A tyrosine on one of the helices of NADH dehydrogenase subunit E marks the site considered here, its ring offering both a flat nonpolar face and a polar tip. Leucines and a phenylalanine lie nearby, along with several charged side chains. The binder is a nanobody (VHH) of 121 residues.

Target sequence: MKKFALGTVMALATVLSAGHASAQTALKDVAHVRDGIIAVGMAYEISEQCDSIRARLFRGYSYLQSLRSHASGLGFSDDEIDAYINDDAEKDRLEGIARAQLVALGAVADDSESYCAVGRAQIAANTRVGWLLR

Starting binder sequence: QVQLQESGGGLVQPGGSLRLSCAASGRIGSNHLMSWFRQAPGKEREFVAVAESNGDSAFYADSVQGRFTVSRDDAKNTVYLQMNSLKPEDTAVYYCAITEFGILGSYYTYWGQGTQVTVSA

Modelled complex:
Amino acid sequence: MKKFALGTVMALATVLSAGHASAQTALKDVAHVRDGIIAVGMAYEISEQCDSIRARLFRGYSYLQSLRSHASGLGFSDDEIDAYINDDAEKDRLEGIARAQLVALGAVADDSESYCAVGRAQIAANTRVGWLLR
Amino acid sequence: QVQLQESGGGLVQPGGSLRLSCAASGRIGSNHLMSWFRQAPGKEREFVAVAESNGDSAFYADSVQGRFTVSRDDAKNTVYLQMNSLKPEDTAVYYCAITEFGILGSYYTYWGQGTQVTVSA
């Protein structure tokens, strides 16, 4: 249970890191986290549009936990991270980016085979997206 | 909201077997992970096993590998935990959990109420 560590939020961090954690810009600007969420979104979309490709859900879950750990290591609190991942406007923005990247890779709306081709190419290249698929 | 109903717990002697079931009130499909966790008195809840959708991937805690088998029957919206070669240290409340994934890999986890498993001579 990943939530069981929340009782260890450091008071030391609140004196200095709260002020300096905000200097790391907003969580939306942390490339590792943003790009990771986009990759998960692309994999999810491929699995929804292509019947022959499945998402590796346990890998996806574990990978998302690693992104949370990365944000926490930069000084973001659990509340800040939760606020970010539950922000509907940010979700819509990242979804749009994910879909634009899929189009750039060859996905065509209403053409499920185009998504399968993208998915197979990602799997064969072992990209982050392909690593989340099978 | 998905509701989970666990069954199959009980008292068993060391070396015995039990099969836990967990029925979900909603449809279970390819976007769901179905998991078992357990909590012994005075200890933190710990992972036991997880089944991905149909057909293959199951993962286990080291302490149960080779003795426990997780399976799911999506047509019945049910996950099972077959527990063999039970030991006193397996005594715990066993919880079913379902993690539902959506757009951008967002997820939410539903928890059952738990079923007691007691392994004693």
């Amino acid at each position: 249970m990943k939530k069981f560590a929340l009782g260890t939020v450091m008071a030391l961090a609140t004196v200095l890191s709260a002020g300096h954690a905000s200097a790391q810009t907003a969580l939306k600007d942390v490339a590792h986290v943003r790009d990771g969420i986009i990759a998960v979104g692309m994999a999810y979309e491929i699995s929804e549009q292509c019947d022959s490709i499945r998402a590796r859900l346990f890998r996806g879950y574990s990978y998302l936990q690693s992104l949370r750990s990365h944000a926490s290591g930069l000084g973001f609190s659990d509340d800040e991270i939760d606020a970010y991942i539950n922000d509907d406007a940010e979700k819509d923005r990242l979804e749009g980016i994910a879909r634009a990247q899929l189009v750039a890779l060859g996905a065509v709306a209403d053409d499920s085979e185009s998504y399968c081709a993208v998915g197979r190419a990602q799997i064969a290249a072992n990209t982050r997206v392909g690593w989340l698929l099978r | 909201q998905v509701q989970l109903q666990e069954s199959g717990g009980g008292l068993v002697q060391p070396g015995g077997s039990l099969r836990l079931s967990c029925a979900a009130s909603g449809r279970i499909g390819s976007n769901h992970l179905m998991s078992w966790f357990r909590q012994a008195p005075g200890k933190e809840r710990e992972f036991v096993a997880v089944a991905e959708s149909n057909g293959d991937s199951a993962f286990y805690a080291d302490s149960v590998q080779g003795r426990f088998t997780v399976s799911r029957d999506d047509a019945k919206n049910t996950v099972y935990l077959q527990m063999n070669s039970l030991k006193p240290e397996d005594t715990a409340v066993y919880y079913c959990a379902i993690t539902e994934f959506g757009i951008l890999g967002s997820y939410y986890t539903y928890w059952g109420q738990g079923t007691q498993v007691t392994v004693s001579a």

All structures here are computed, and so is every verdict on whether a change helps, harms or maintains binding; none is measured. Residues are numbered sequentially along each chain, not by an antibody scheme. Each candidate is compared with the parent sequence, the best design up to that point.

At the outset, the binder's CDR1 and CDR2 meet target Leu57 and Phe58, and CDR2 also reaches target Arg134. CDR3 lies against target Tyr61 and Leu64 and extends to Lys91, Leu94 and Glu95.

## Leu33 to Asp

Carrying Leu33 to Asp in CDR1, the binder is predicted to bind far worse than the parent sequence. The leucine packs against target Leu57, Phe58 and Tyr61, whereas the aspartate variant cannot be placed on the target with confidence. A carboxylate among these largely nonpolar side chains would give up its water with little in return, which probably explains the loss. Leu33 stays.

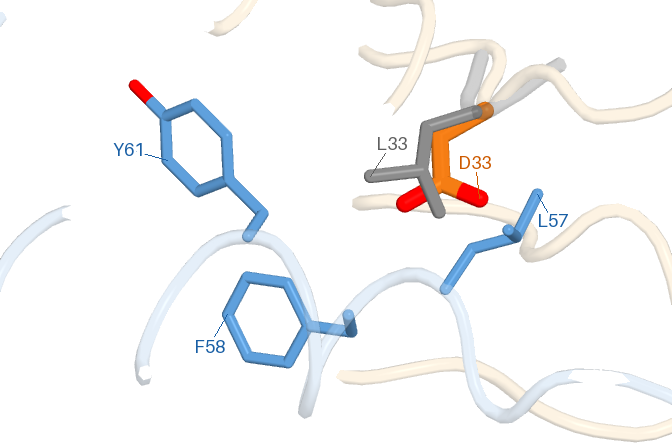
Leu33 to Asp, overlaid on the parent's pose beside target Leu57, Phe58 and Tyr61, with the old side chain gray, the new one orange and the target's residues blue. Dashes in these pictures mark polar contacts in a single prediction; a bond that most other predictions lack is treated as absent in the text.

## Ser57 to Thr

Following Ser57 to Thr in CDR2, the binder is expected to hold the target about as tightly as before. Both side chains have a hydroxyl, and both hydrogen-bond to target Arg134. The pose shifts, but the added methyl group appears to make little difference. With nothing gained, the serine is retained.

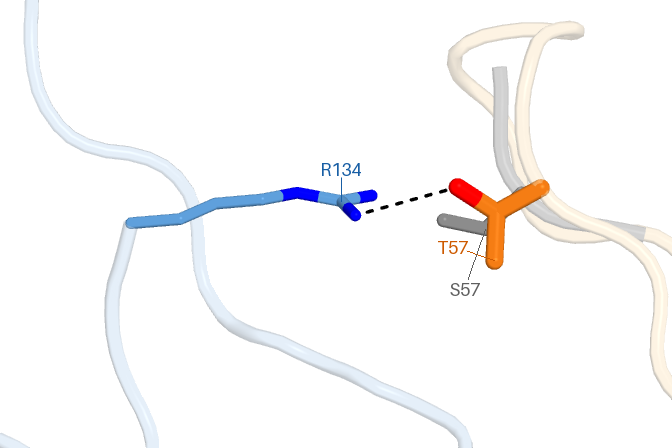
Ser57 to Thr in the binder, shown with target Arg134.

## Leu33 to Gly, Asp56 to Leu and Tyr107 to Ile

Together, Leu33 to Gly, Asp56 to Leu and Tyr107 to Ile produce much looser predicted binding than the parent sequence shows. No reliable pose emerges. Glycine removes the CDR1 side chain that meets target Leu57, Phe58 and Tyr61, and leucine cannot reproduce the CDR2 salt bridge from Asp56 to target Arg134. In CDR3, isoleucine replaces a tyrosine that rests on target Tyr61 and Leu64 and hydrogen-bonds to Gln65. Any of these could be costly, and the candidate does not separate them. All are discarded.

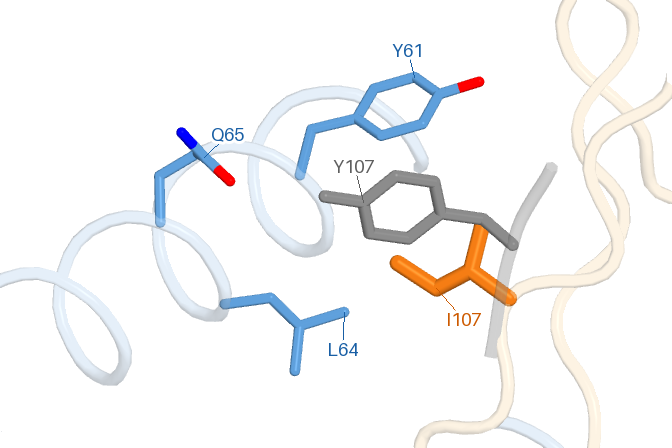
Tyr107 to Ile in the binder, shown with target Tyr61, Leu64 and Gln65.

## Ser30 to Arg

In terms of predicted binding, the Ser30 to Arg variant is improved. The CDR1 serine only grazes target Leu57. The much longer arginine forms a salt bridge with target Asp51 and hydrogen-bonds to the backbone of Ser47, Cys50, Asp51 and Ile53. Its guanidinium group has several donors, which suits such a cluster of oxygen atoms.

The arginine also lies against target Arg54, bringing like charges close, and binder Glu52 stops packing on target Phe58. The new polar contacts seem to outweigh these costs, and this candidate becomes the parent sequence.

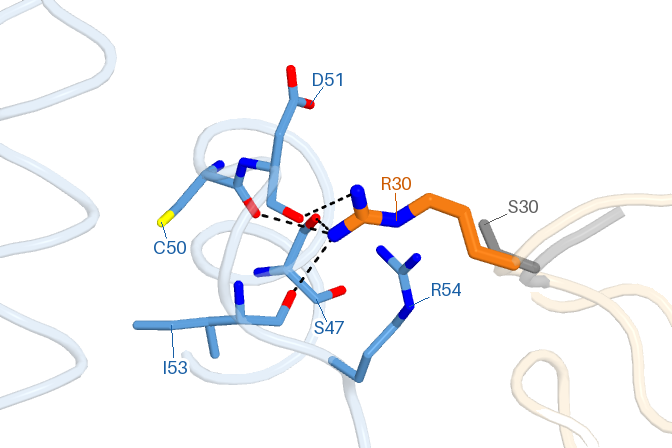
Ser30 to Arg in the binder, shown with target Ser47, Cys50, Asp51, Ile53 and Arg54.

## Tyr107 to Glu

The computed consequence of Tyr107 to Glu is greatly weakened binding. Glutamate still hydrogen-bonds to target Gln65, but the packing of the ring against Tyr61 and Leu64 is gone. Binder Glu52 gains contact with target Leu57, evidently without compensating. The hydrogen bond alone thus appears insufficient at this CDR3 position, and the change is dropped.

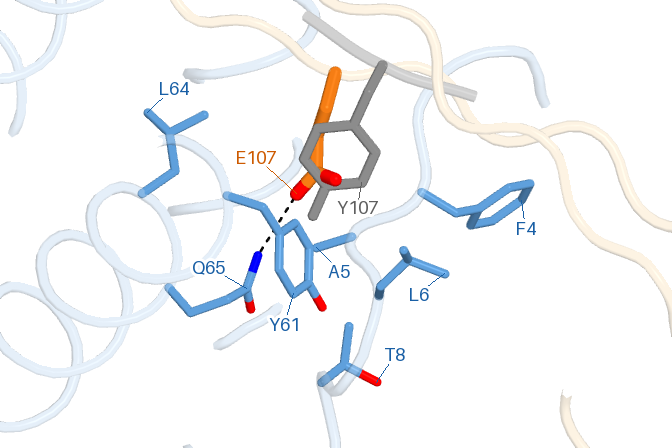
Tyr107 to Glu in the binder, with target Tyr61, Leu64 and Gln65 and nearby N-terminal residues.

## Tyr107 to Arg

Modeling suggests that, upon Tyr107 to Arg, the binder loses much of its affinity. The arginine keeps none of the tyrosine's contacts with target Tyr61, Leu64 and Gln65, and lies instead against Leu6 near the target's N-terminus. The pose shifts: binder Phe101 and Ile103 reach target Tyr44 and Gly41, respectively, while binder Arg30 loses its bond to the backbone of target Ile53. A flexible side chain of either charge seems a poor substitute for the ring, and the parent sequence stands.

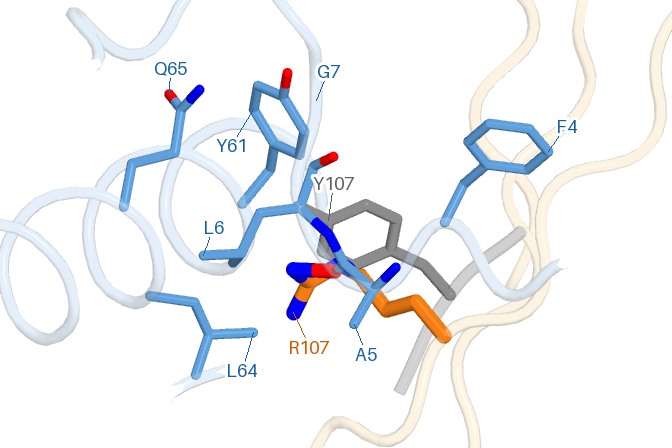
Tyr107 to Arg in the binder, with target Leu6, Tyr61, Leu64 and Gln65 among the residues drawn.

## Tyr107 to Leu

With Tyr107 changed to Leu, the binder is predicted to bind far worse than the parent sequence. Leucine preserves contact with target Tyr61 and Leu64 but cannot hydrogen-bond to Gln65. Elsewhere, binder Leu33 and Phe101 gain packing on target Tyr61 and Tyr44, respectively, and binder Glu52 loses it on target Arg56.

This candidate complements the glutamate variant, since each retains only one of the tyrosine's roles. The likely inference is that the position needs both a broad nonpolar surface and a polar tip. Tyr107 is kept.

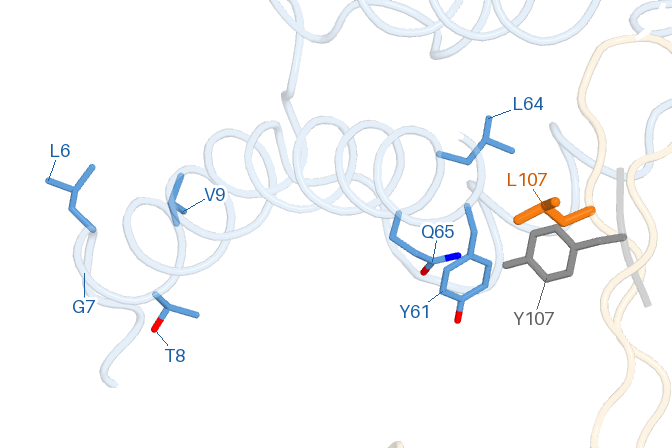
Tyr107 to Leu in the binder, with target Tyr61, Leu64 and Gln65 and the stretch from Leu6 to Val9.

## Asn31 to Leu

Following Asn31 to Leu in CDR1, the binder is expected to bind the target more tightly. Asparagine makes only marginal contact with target Tyr44 and Leu57, whereas leucine packs against both and against Glu48. A nonpolar side chain of similar size plausibly suits this surface better than an amide does.

The pose also shifts, so the gain may not be wholly local. Binder Arg30 trades its salt bridge with target Asp51 for one with Glu48, giving up its contacts with Arg54 and the Ile53 backbone. Binder Leu33 and Glu52 gain packing on target Tyr61 and Leu57, respectively. Leu31 joins Arg30 in the parent sequence.

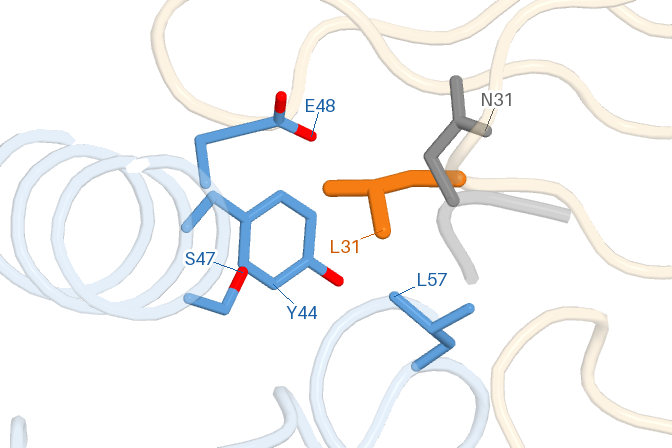
Asn31 to Leu in the binder, shown with target Tyr44, Ser47, Glu48 and Leu57.

## Phe59 to Leu

Phe59 to Leu in CDR2, when compared with the parent sequence, produces far looser binding in the model. Either residue packs on target Phe58, and in the variant binder Ser57 touches that ring as well. The contacts therefore do not explain the loss. Two aromatic rings may fit together in a way that leucine cannot match, but this is conjecture. The phenylalanine remains.

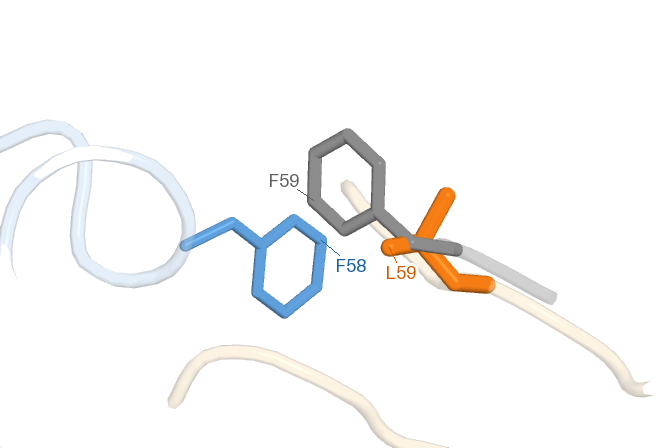
Phe59 to Leu in the binder, shown with target Phe58.

## Thr99 to Gly

As to predicted binding, the Thr99 to Gly variant is severely impaired. The CDR3 threonine rests against target Tyr61, while glycine has no stable contact with the target. The pose moves, with binder Leu104 leaving target Ile37 and Glu95, and binder Tyr107 losing its hydrogen bond to target Gln65. New contacts, of binder Phe101 with target Gly60 and binder Tyr107 with target Ile85, do not offset this. Glycine's flexibility may unsettle a loop that the branched threonine helps to position. The change is not adopted.

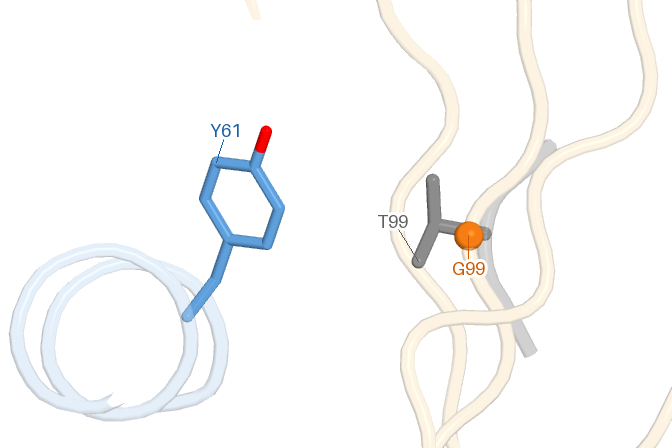
Thr99 to Gly in the binder, shown with target Tyr61.

## Arg30 to Leu, Leu104 to Thr and Tyr107 to Arg

The predicted consequence of combining Arg30 to Leu, Leu104 to Thr and Tyr107 to Arg is sharply weakened binding. The complex has no dependable pose. Leucine at position 30 cannot form the salt bridge to target Glu48. Threonine is shorter and more polar than the CDR3 leucine, which lies against target Ile37, Lys91, Leu94 and Glu95. Tyr107 in this parent touches the target's Ala5 and Leu6 as well as Tyr61, Leu64 and Gln65.

Since Tyr107 to Arg is very damaging alone in an earlier parent, the cost of the other changes remains unknown. None is carried forward.

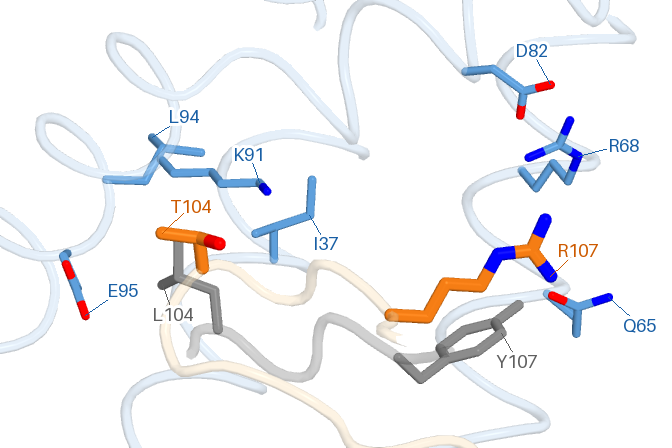
Leu104 to Thr and Tyr107 to Arg in the binder, with target Ile37, Gln65, Lys91, Leu94 and Glu95 among the residues drawn.

## Glu52 to Met

Modeling indicates that Glu52 to Met in CDR2 costs the binder much of its affinity. The glutamate hydrogen-bonds to the backbone of target Leu57 and Phe58, packs on Leu57 and forms a salt bridge with Arg134. With methionine, the binder's placement becomes uncertain. Although similar in length, methionine is uncharged and a poor hydrogen-bond acceptor, so the carboxylate is probably what matters. Glu52 is retained.

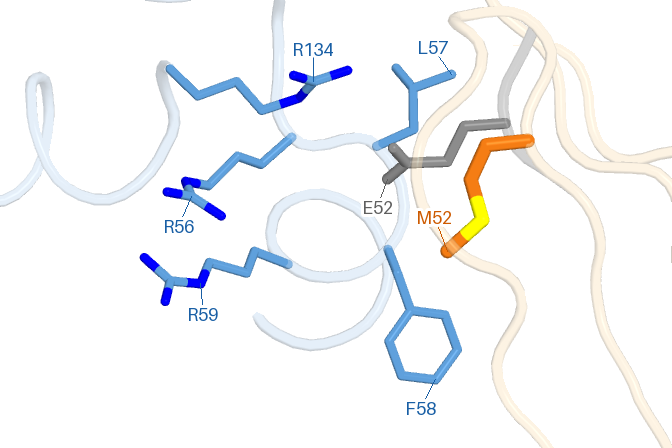
Glu52 to Met in the binder, shown with target Arg56, Leu57, Phe58, Arg59 and Arg134.

## Arg27 to Asp, Leu31 to Val and Asn54 to Pro

Carrying Arg27 to Asp, Leu31 to Val and Asn54 to Pro, the binder is computed to bind far worse than the parent sequence. Position 27 in CDR1 has no lasting target contact in either form. The shorter Val31 still meets target Leu57 but no longer reaches Tyr44 or Glu48.

In CDR2, Asn54 hydrogen-bonds through its backbone to target Arg54, bonds to the backbone of target Ala55 and packs on Leu57. Proline, which lacks an amide hydrogen, merely brushes target Arg54. Binder Leu104 also loses contact with target Ile37. Positions 31 and 54 are the likelier causes, though neither is isolated, and the parent sequence is unchanged.

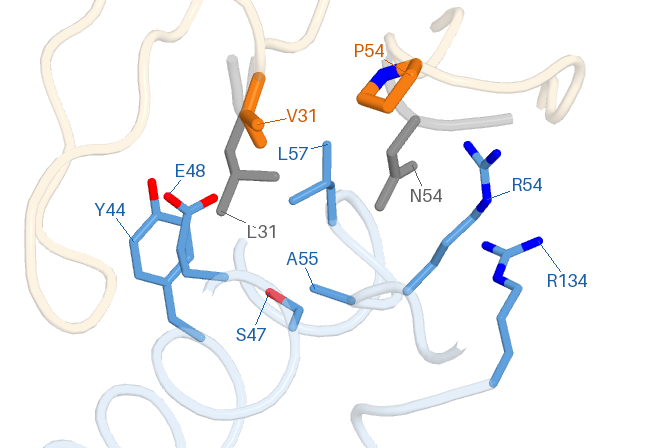
Leu31 to Val and Asn54 to Pro in the binder, with target Tyr44, Glu48, Arg54, Ala55 and Leu57 among the residues drawn.

## Gly55 to Ser, Ile103 to Pro and Gly105 to Phe

Following Gly55 to Ser, Ile103 to Pro and Gly105 to Phe, the binder is expected to bind more tightly. In CDR2, serine adds a hydrogen bond to target Arg134 where glycine has no stable contact. In CDR3, position 103 moves from target Glu95 to Tyr44, which binder Phe101 ceases to touch.

Gly105 only skims target Val40, Tyr44 and Leu64, but phenylalanine packs against these and against Ala55, Leu57 and Gly60. Filling this largely nonpolar pocket is an attractive explanation, although the gain can be assigned only to the changes as a group. All three enter the parent sequence.

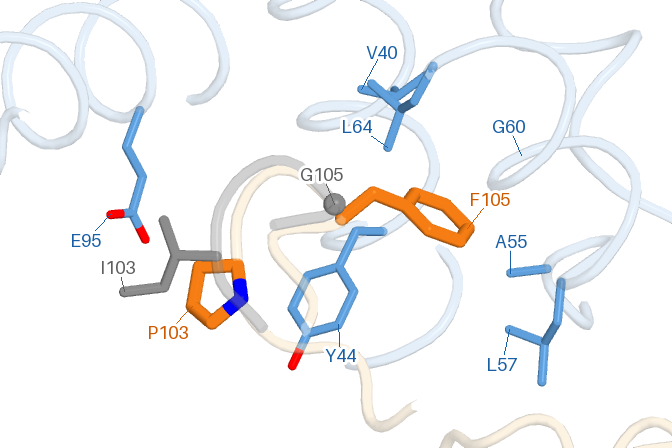
Gly105 to Phe and Ile103 to Pro in the binder, shown with target Val40, Tyr44, Ala55, Leu57, Gly60, Leu64 and Glu95.

## Phe105 to Trp

Relative to the parent sequence, Phe105 to Trp produces looser predicted binding. Of the phenylalanine's partners on the target, tryptophan keeps only Val40. The indole is probably too large for the pocket, which suggests that fit matters here more than added nonpolar area. Phe105 stays.

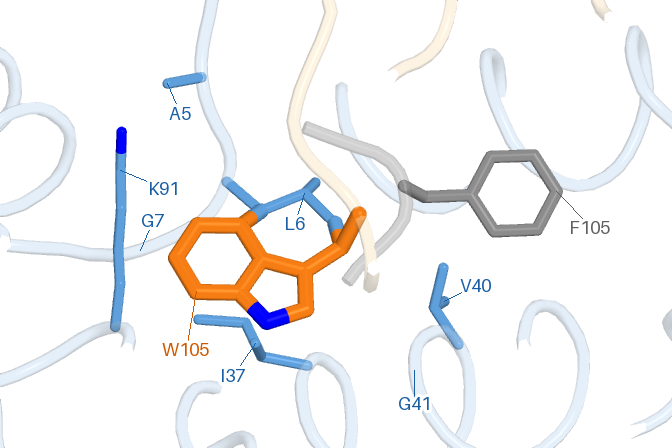
Phe105 to Trp in the binder, with target Ile37, Val40, Gly41 and Lys91 among the residues drawn.

## The resulting design and the demands of the site

The best design carries Ser30 to Arg, Asn31 to Leu, Gly55 to Ser, Ile103 to Pro and Gly105 to Phe. It is predicted to bind far better than the starting nanobody, and its interface is modeled with confidence.

Final binder sequence: QVQLQESGGGLVQPGGSLRLSCAASGRIGRLHLMSWFRQAPGKEREFVAVAESNSDSAFYADSVQGRFTVSRDDAKNTVYLQMNSLKPEDTAVYYCAITEFGPLFSYYTYWGQGTQVTVSA

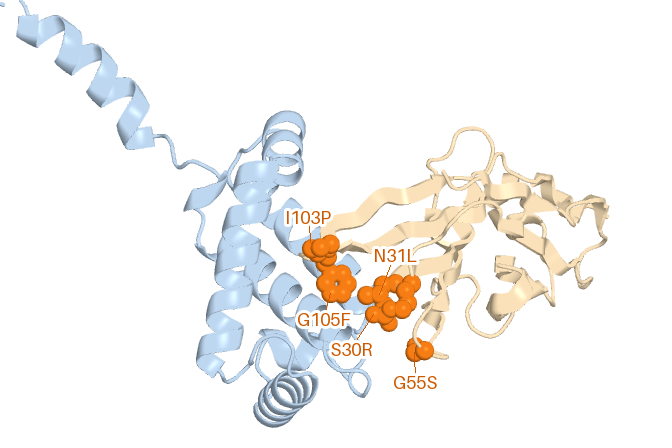
The final complex, with the target pale blue, the binder pale orange and the side chains that differ from the start as orange spheres.

The predictions favor a binder that covers target Leu57, Phe58 and Tyr61 with uncharged, mostly nonpolar side chains, notably Leu33, Phe59, Thr99 and Phe101. Toward target Tyr44, they favor leucine at binder position 31 and a phenylalanine-sized ring at 105, accompanied here by Pro103. Binder Leu104 extends the packing to target Ile37 and Leu94, although it is never changed alone. At binder position 107, tyrosine is preferred, apparently because it both covers target Tyr61 and Leu64 and bonds to Gln65.

Around this core, the predictions favor matched polar groups. The binder's Glu52 carboxylate meets the backbone of target Leu57 and Phe58 and pairs with Arg134, which also bonds to binder Ser55 and Ser57; threonine serves about as well at binder position 57. Binder Asn54 engages the target loop at Arg54 and Ala55, and binder Arg30 faces the acidic patch at target Glu48. The models disfavor a negative charge at binder position 33, loss of the carboxylate at 52, leucine at 59, glycine at 99, a bulkier ring at 105, and any tested replacement at 107.